Nanobody design against an L,D-transpeptidase-like protein

The target is an L,D-transpeptidase-like protein from Pseudomonadota.

Target sequence, possibly a single domain: MLAVLLAACSPLQSSSTRTPTIVDAPVSPGRADAILVEKGQRRLSLLQGGRVLKSYKVSLGRNPVGDKLEEGDGRTPEGDYFIDWRKPNSAYYKALHVSYPHRSDYYDAREAGRSPGGAIMIHGLPNKRPNATWMRNIDWTEGCIAVTNTEMDEIWRSVRDGTPIRIVP

Starting nanobody (VHH), numbered sequentially along the chain: EVQLVESGGGLVQPGGSLRLSCAASGFTFDNYVDSWVRQAPGKGLEWIGRIDSDGDTSYNPSLKSLVTISRDNSKNTLYLQMNSLRAEDTATYYCARVDQDGDSGTYIWGQGTTVTVSS

In silico complex, binder last:
Amino acid sequence: MLAVLLAACSPLQSSSTRTPTIVDAPVSPGRADAILVEKGQRRLSLLQGGRVLKSYKVSLGRNPVGDKLEEGDGRTPEGDYFIDWRKPNSAYYKALHVSYPHRSDYYDAREAGRSPGGAIMIHGLPNKRPNATWMRNIDWTEGCIAVTNTEMDEIWRSVRDGTPIRIVP
Amino acid sequence: EVQLVESGGGLVQPGGSLRLSCAASGFTFDNYVDSWVRQAPGKGLEWIGRIDSDGDTSYNPSLKSLVTISRDNSKNTLYLQMNSLRAEDTATYYCARVDQDGDSGTYIWGQGTTVTVSS
């Protein structure tokens, strides 16, 4: 039983039994080998060997239907990407960078004279509003995939750079 | 105006080594994350690794013993050293660059250089 320090970030309601003691069990560090984001379900799942380790409710971009085509469209991209780097000190707590745009999207947008956008992240809440958990109930980003800060800590530990991520409708 | 150009690809025998280069030009910011990515024929993109503005690297664990990423800031050039090459390393290799500090967020891609590992 590892009462990990991260779980202590919200100690006030760690009361007695139970709350989700199994949910509090640590997801092994670096053990997710894939991420699946199901936009219609507003769900991000950490996977290992095709098996779901844990799932999280997510907020998407303010225009959540349809694949991202250009900067400013408020859409969360769809397709196969990877987590290529990360920001431990983000304006949104912590962030994992998604490798959007695909190379093909980049060249398609460039040929059309458009910006495909970028800076698509999995991240926490705004630093100005770290306790605004109500935000998890709306799609408030410009295309990023947002969770609460506690959830972001769990995802941060479980996901290595290079981990594939699939984002589906 | 911004551009990344990969070079150094070609035919190499199994067991060989190759160093790829990625020359960057036209950039006006100085805090980058640079990445190498590859795509084998008929496959999706595979992340090889990255180097951040401080020179810290991170690698795909399955490739870590075979590759080294470095950067020469005086030449504005990113490198990928590959050793002990095998047929499955046959791919087009791309470099990519993004501003580490901003959220302006454009991810710039090179056009790629092809490596073929064949006896």
């Amino acid at each position: 039983m590892l009462a990990v320090l991260l779980a202590a970030c919200s100690p006030l309601q760690s009361s007695s039994t139970r709350t989700p003691t199994i949910v509090d069990a640590p997801v092994s560090p670096g053990r997710a080998d894939a991420i699946l984001v199901e936009k219609g379900q507003r769900r991000l799942s950490l996977l290992q060997g095709g098996r779901v380790l844990k799932s999280y409710k997510v907020s998407l971009g303010r225009n959540p239907v349809g694949d991202k085509l250009e900067e400013g469209d408020g859409r969360t991209p769809e397709g196969d990407y990877f987590i290529d780097w990360r920001k431990p000190n983000s304006a949104y707590y912590k962030a994992l960078h998604v490798s959007y745009p695909h190379r093909s999207d980049y060249y398609d947008a460039r040929e059309a004279g458009r910006s495909p956008g970028g800076a698509i992240m999995i991240h926490g809440l705004p630093n100005k509003r770290p306790n605004a958990t109500w935000m998890r109930n709306i799609d408030w980003t410009e295309g990023c995939i947002a969770v609460t800060n506690t959830e972001m800590d769990e995802i941060w530990r479980s996901v290595r750079d290079g981990t594939p991520i699939r984002i589906v409708p | 105006e911004v551009q990344l150009v990969e070079s150094g690809g070609g035919l190499v025998q199994p067991g060989g080594s190759l160093r790829l280069s990625c020359a960057a030009s036209g950039f006006t910011f100085d805090n980058y994350v640079d990445s190498w990515v590859r795509q084998a024929p008929g496959k999706g993109l595979e992340w090889i690794g990255r180097i951040d503005s401080d020179g810290d690297t991170s690698y795909n664990p399955s490739l870590k013993s075979l590759v080294t990423i470095s950067r020469d800031n005086s030449k504005n050039t990113l490198y990928l050293q590959m050793n002990s090459l095998r047929a499955e390393d046959t791919a087009t290799y791309y470099c990519a660059r993004v501003d580490q500090d901003g959220d302006s967020g454009t991810y710039i891609w090179g056009q790629g250089t092809t490596v073929t590992v064949s006896s």

Every structure and every change in binding described here is a prediction, and none has been measured.

The first candidate combines R50N, G105S and Y107I, and is predicted to impair binding severely. In the starting nanobody, R50 in CDR2 lies against target W85 and forms a salt bridge with target D161. In CDR3, binder G105 makes a backbone-to-backbone hydrogen bond with target A119, while binder Y107 hydrogen-bonds to target D84 and rests against target D84, H97 and P101. The candidate cannot be placed reliably on the target, so its contacts are unknown. Removing a positive charge and an aromatic ring is plausibly costly, but no single replacement can be blamed. The starting design remains the incumbent.

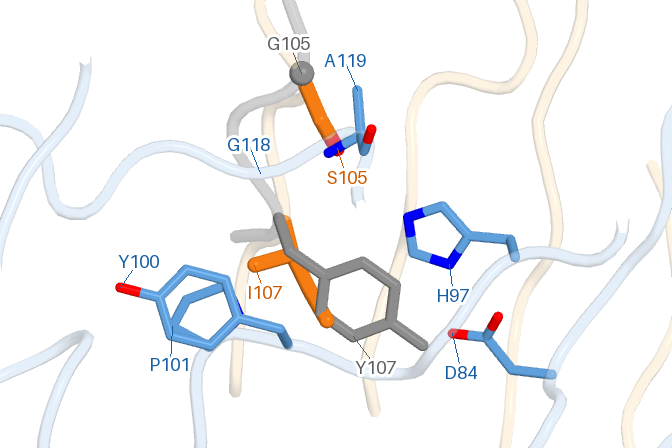
Binder Y107I and G105S with target D84, H97, P101 and A119, showing old side chains in gray, new ones in orange and target residues in blue. Here and below, any dashes link polar atoms that lie close in one sampled model; the text follows the consensus of the predictions, so the two can differ.

With V98S in CDR3, computed binding goes up. The valine lies against target W85, on a strand, and the serine keeps that contact while adding a hydrogen bond to the same residue. A small hydroxyl-bearing side chain seems to satisfy a polar group that valine cannot. The gain comes even though binder V37 loses touch with target F82, and binder R50 with target W85. This candidate becomes the incumbent.

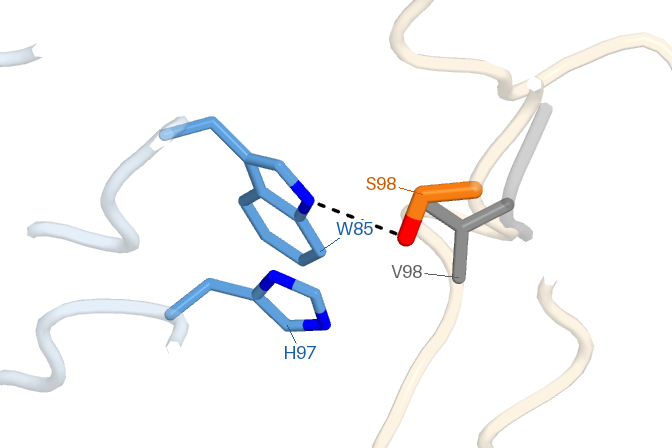
Binder V98S with target W85 and H97.

G102S, also in CDR3, leaves computed binding about the same. The glycine only grazes target K87, and the serine only grazes target A119, so the added hydroxyl appears to find no useful partner. The replacement is not kept.

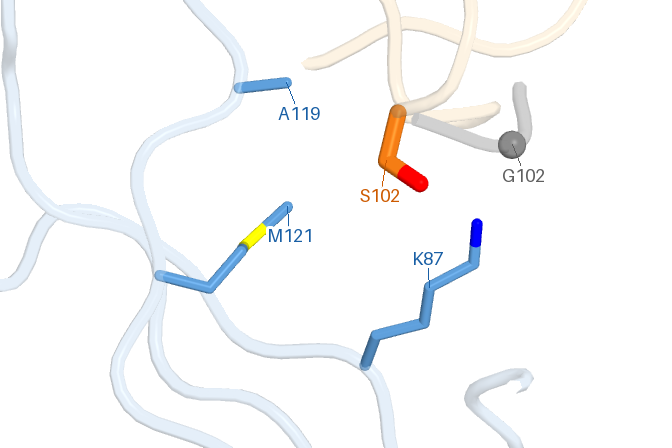
Binder G102S with target K87, A119 and M121.

The CDR2 replacement S58D is predicted to make little difference to binding. The serine makes marginal contact with target D161, and the aspartate puts a negative charge close to that acidic residue. Meanwhile binder R50 gains a hydrogen bond to the backbone of target D84 and returns to target W85, which may offset the repulsion. The incumbent stands.

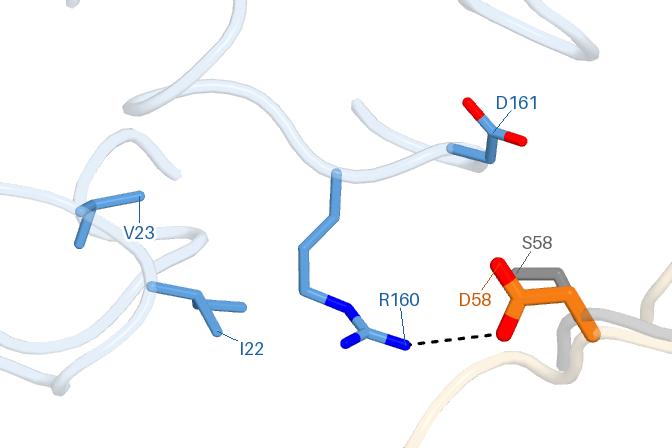
Binder S58D with target I22, V23, R160 and D161.

The candidate carrying Y107N in CDR3 is expected to be a much weaker binder. The tyrosine hydrogen-bonds to target D84 and spreads across target H97, S99, Y100 and P101. The asparagine reaches only target Y100 and P101, and the nanobody shifts on the target. Since nothing else is replaced, the loss traces to this position, probably because a short amide cannot cover the surface that the ring does. The incumbent keeps its tyrosine.

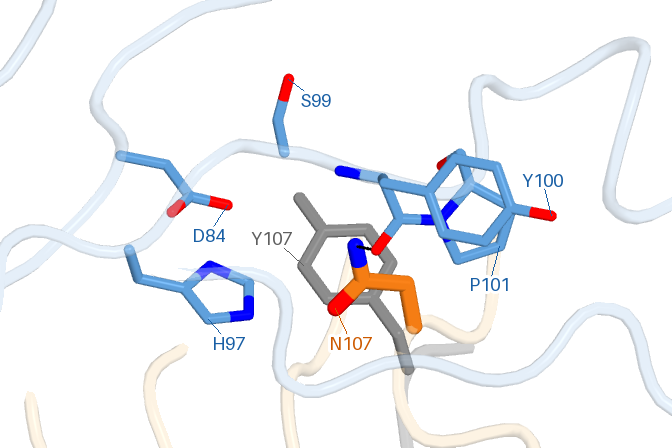
Binder Y107N with target D84, H97, S99, Y100 and P101.

With Q100E in CDR3, computed binding holds steady. Glutamine and glutamate are similar in shape, and both lie against target W85. A hydrogen bond from the backbone of binder Q100 to target K87 disappears at no evident cost, and the new charge forms no salt bridge. The replacement is dropped.

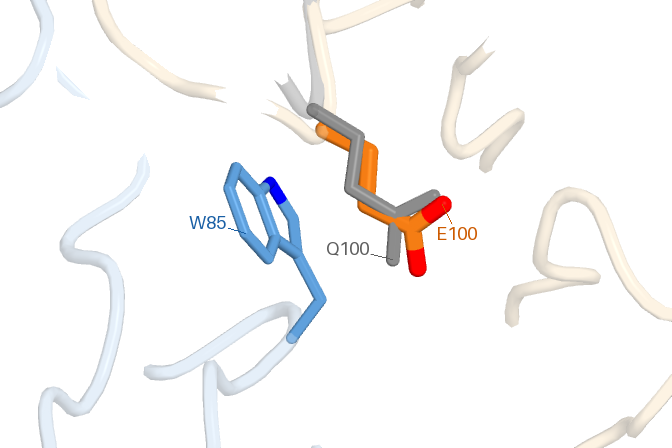
Binder Q100E with target W85.

D99E, one position earlier in CDR3, is predicted to improve binding. The side chain keeps its charge and grows by a methylene group, but it only brushes target W85 before and after, so the contacts do not explain the gain. The incumbent now carries V98S and D99E.

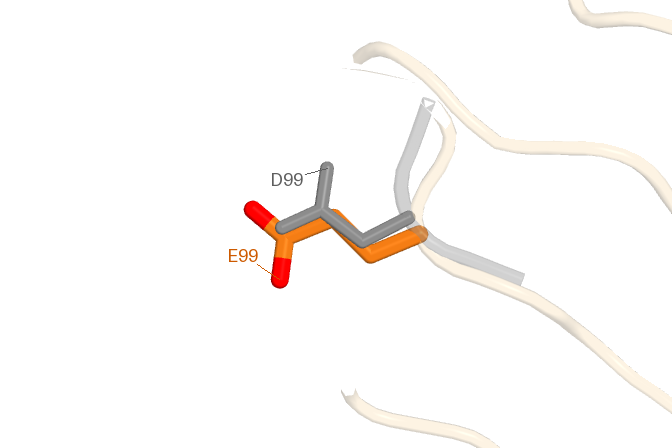
Binder D99E, with no target residue near enough to draw.

When R50H, Y107Q and I108L are made together, computed binding goes down sharply. Binder H50 still touches target D161 but lacks the arginine's salt bridge, as suits a shorter and mostly neutral side chain. Binder Y107 lies across target H97, S99, Y100 and P101, whereas the glutamine only skims the surface. Binder L108 sits against target Y106 as the isoleucine does, and the backbone of binder Q111 trades a hydrogen bond with target Y107 for one with target R103. Given the Y107N result, losing the ring is a likely contributor, though its share cannot be separated. The incumbent is unchanged.

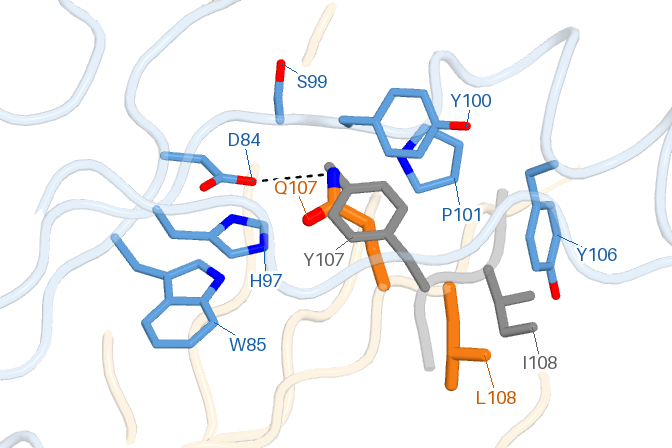
Binder Y107Q and I108L with target H97, S99, Y100, P101 and Y106.

The Q100L candidate is expected to bind about as well as the incumbent. Leucine takes over the glutamine's contact with target W85. Elsewhere, binder W47 comes against target D84, and binder G105 gains a backbone-to-backbone hydrogen bond with target G118. These contacts and the more hydrophobic side chain bring no clear net benefit, and the replacement is not retained.

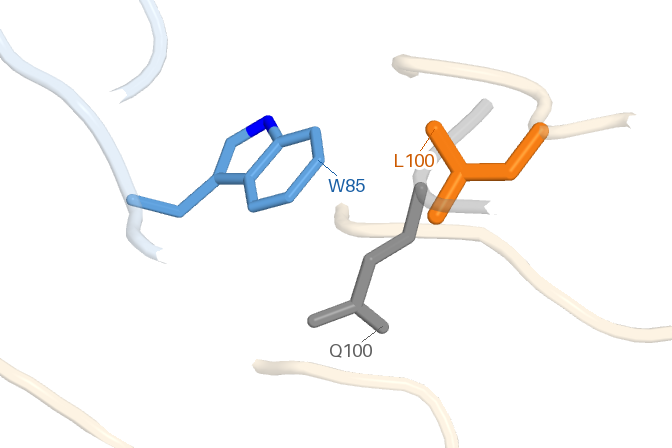
Binder Q100L with target W85, the old binder superimposed on the new pose.

Together, V33F, R50K and I108M are predicted to impair binding greatly. The old partners remain: binder F33 in CDR1 meets target W85, binder K50 keeps the salt bridge with target D161, and binder M108 lies on target Y106. The lysine also touches target W85, and binder V37 regains target F82. However, the hydrogen bond between binder S98 and target W85 is lost. The bulky phenylalanine may disturb the fit around the tryptophan, but none of these replacements is tested alone. All are discarded.

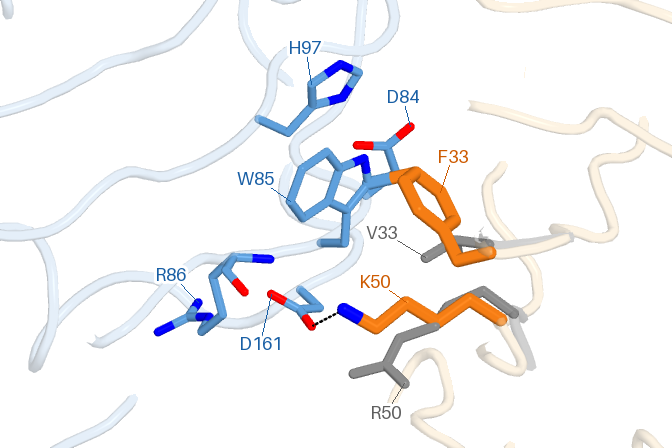
Binder R50K and V33F with target D84, W85, R86, H97 and D161.

A candidate with V33I, Y107N and I108E is expected to be a far weaker binder. Binder I33 stays against target W85, and binder E108 adds a hydrogen bond to the existing contact with target Y106. Binder V37 and R50 also regain target F82 and W85, respectively. At binder position 107, however, the asparagine keeps only target P101 from the tyrosine's patch. Y107N alone already causes a large predicted loss, so it is the likeliest cause here. The incumbent stays.

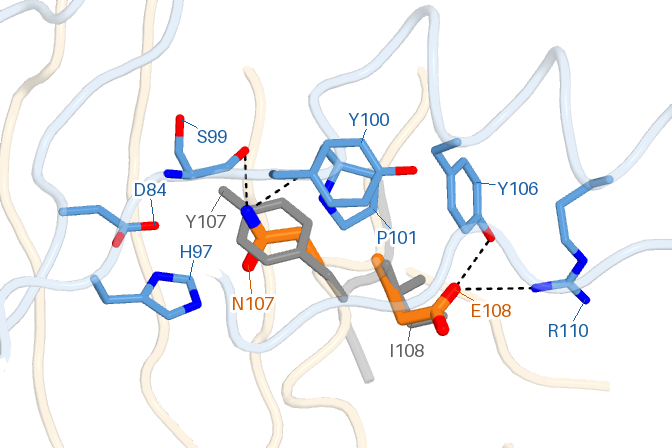
Binder Y107N and I108E with target H97, Y100, P101, Y106 and R110.

G102S is tried on the incumbent that now includes D99E, and computed binding hardly moves. The glycine's faint contact with target K87 gives way to a serine with no lasting target contact, which suggests that this position contributes little directly. The candidate is set aside.

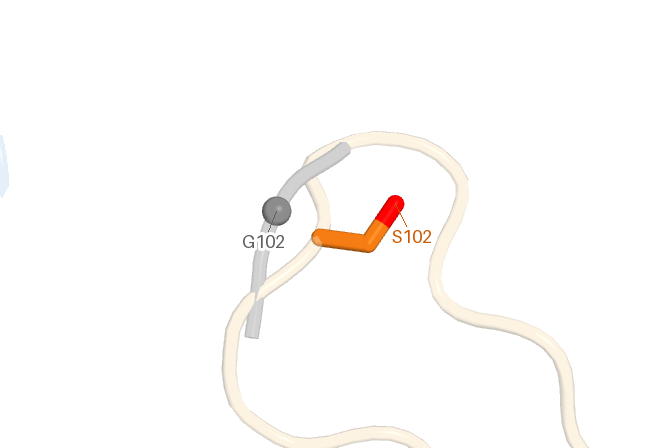
Binder G102S, with no target residue close enough to show.

D54E in CDR2 has no appreciable effect on predicted binding. Neither the aspartate nor the longer glutamate stays in contact with the target, so a neutral result is unsurprising. The incumbent keeps D54.

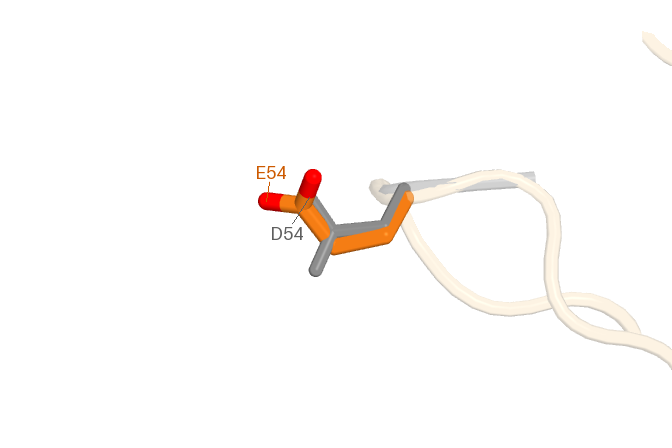
Binder D54E, with no target residue within drawing range.

With Q100M, the nanobody is expected to be neither a stronger nor a weaker binder. The flexible methionine keeps the glutamine's contact with target W85 and extends to target A119 and M121, while binder W47 picks up target D84. As with leucine, touching more of the target does not translate into a computed gain. The replacement is not adopted.

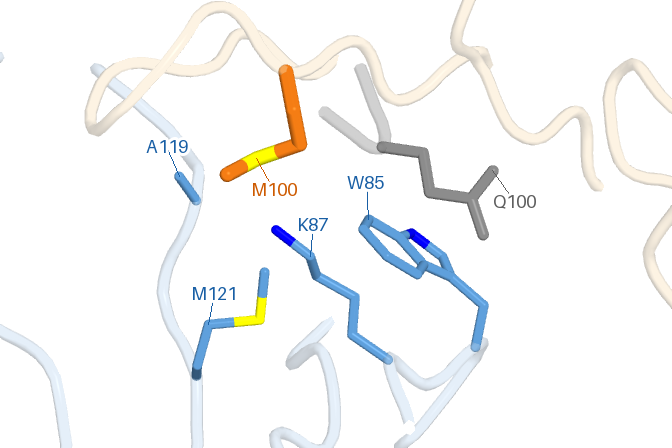
Binder Q100M with target W85, K87, A119 and M121, the old binder superimposed on the new pose.

Y107T sends computed binding steeply down. Where the tyrosine covers target H97, S99, Y100 and P101, the threonine makes only glancing contact with target H97, Y100, P101 and Y106. Binder V37, W47 and R50 gain contacts with target F82, D84 and W85, respectively, without making up the loss. A hydroxyl on a short side chain is apparently no substitute for the ring's reach and area. The incumbent is retained.

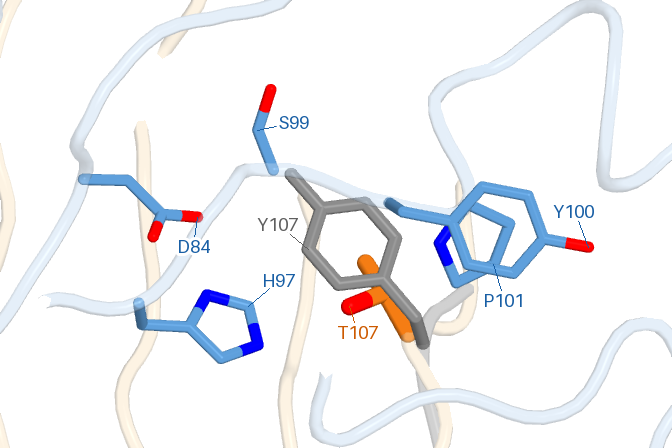
Binder Y107T with target D84, H97, S99, Y100 and P101.

The combination of S58A, Q100T and G102S is predicted to improve binding. Binder A58 is as marginal to target D161 as the serine is, binder T100 takes the glutamine's place against target W85, and binder S102 gives up the glycine's slight contact with target K87. These contacts offer no clear explanation. G102S alone is neutral, which points to S58A, Q100T or a joint effect without distinguishing among them. All three pass into the new incumbent.

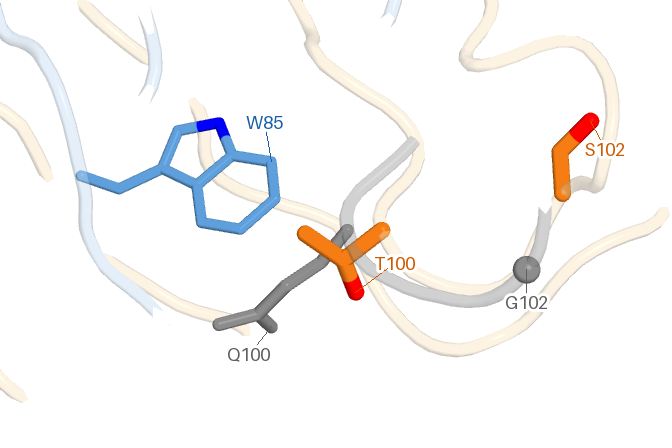
Binder Q100T and G102S with target W85.

After A58D, computed binding is essentially unchanged. An alanine at the edge of target D161 becomes a like charge beside it, while the backbone of binder T100 gains a hydrogen bond to target K87. As with S58D, any repulsion seems mild or compensated. The incumbent keeps A58.

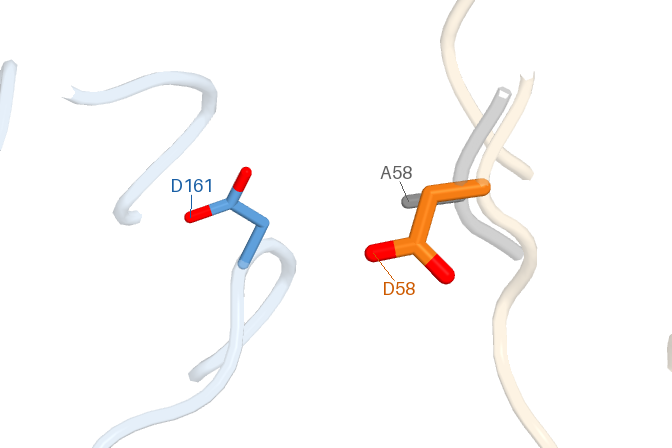
Binder A58D with target D161.

The candidate with V33G, S104L and Y107W is expected to be a much weaker binder. Glycine at binder position 33 gives up the valine's contact with target W85, and binder L104, like the serine, only skirts target G118 and A119. Binder W107 hydrogen-bonds to target D84, lies against target D84 and S99, and pairs backbones with target Y100, but it lacks the tyrosine's packing against target H97, Y100 and P101. The nanobody shifts: binder G105, T106 and Q111 gain hydrogen bonds to target H97, G117 and R103, respectively, and binder L45 leaves target H102. The larger ring, the missing valine or both may be responsible. The incumbent stands.

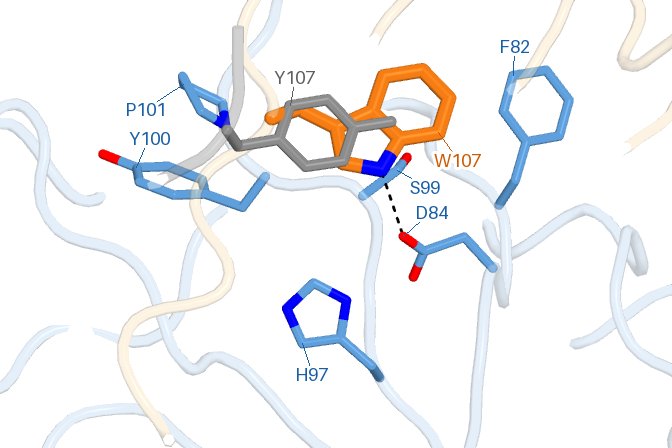
Binder Y107W with target D84, H97, S99, Y100 and P101, the old binder superimposed on the new pose.

The best design overall carries S58A, V98S, D99E, Q100T and G102S. It is expected to be a much stronger binder than the starting nanobody, and its interface is modelled with confidence.

Final sequence: EVQLVESGGGLVQPGGSLRLSCAASGFTFDNYVDSWVRQAPGKGLEWIGRIDSDGDTAYNPSLKSLVTISRDNSKNTLYLQMNSLRAEDTATYYCARSETDSDSGTYIWGQGTTVTVSS

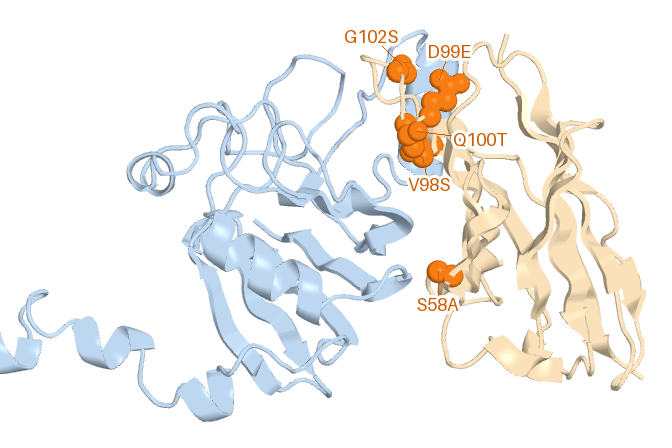
The whole final complex, with the target in pale blue, the binder in pale orange and side chains that differ from the start as orange spheres.

Against this target, the predictions favor tyrosine at binder position 107, lying across target H97, S99, Y100 and P101. Around target W85, they favor a small hydrogen-bonding serine at binder position 98, with binder V33 and T100 alongside. They also prefer glutamate to aspartate at binder position 99, and favor binder A58, T100 and S102 as a set, for reasons the contacts do not reveal. Binder R50 supplies a positive charge for target D161 and a hydrogen bond to the backbone of target D84, and binder I108 offers a hydrophobic side chain to target Y106.

The framework, never varied here, carries much of the remaining modelled interface. The hydrophobic binder residues L45 and W47 cover target F82. Binder Y94, W109, G110 and Q111 meet the target helix bearing R103, Y106 and Y107 through packing and backbone hydrogen bonds, and binder E1 forms a salt bridge with target R110.

The predictions argue most clearly against shrinking binder Y107, since asparagine or threonine alone causes a large computed loss. Binder V33, R50 and I108 are replaced only in combinations, all with much lower computed binding, so keeping them is prudent although their individual importance is unresolved. An acid at binder position 58, or glutamate, leucine or methionine at binder position 100, is tolerated but brings no predicted gain.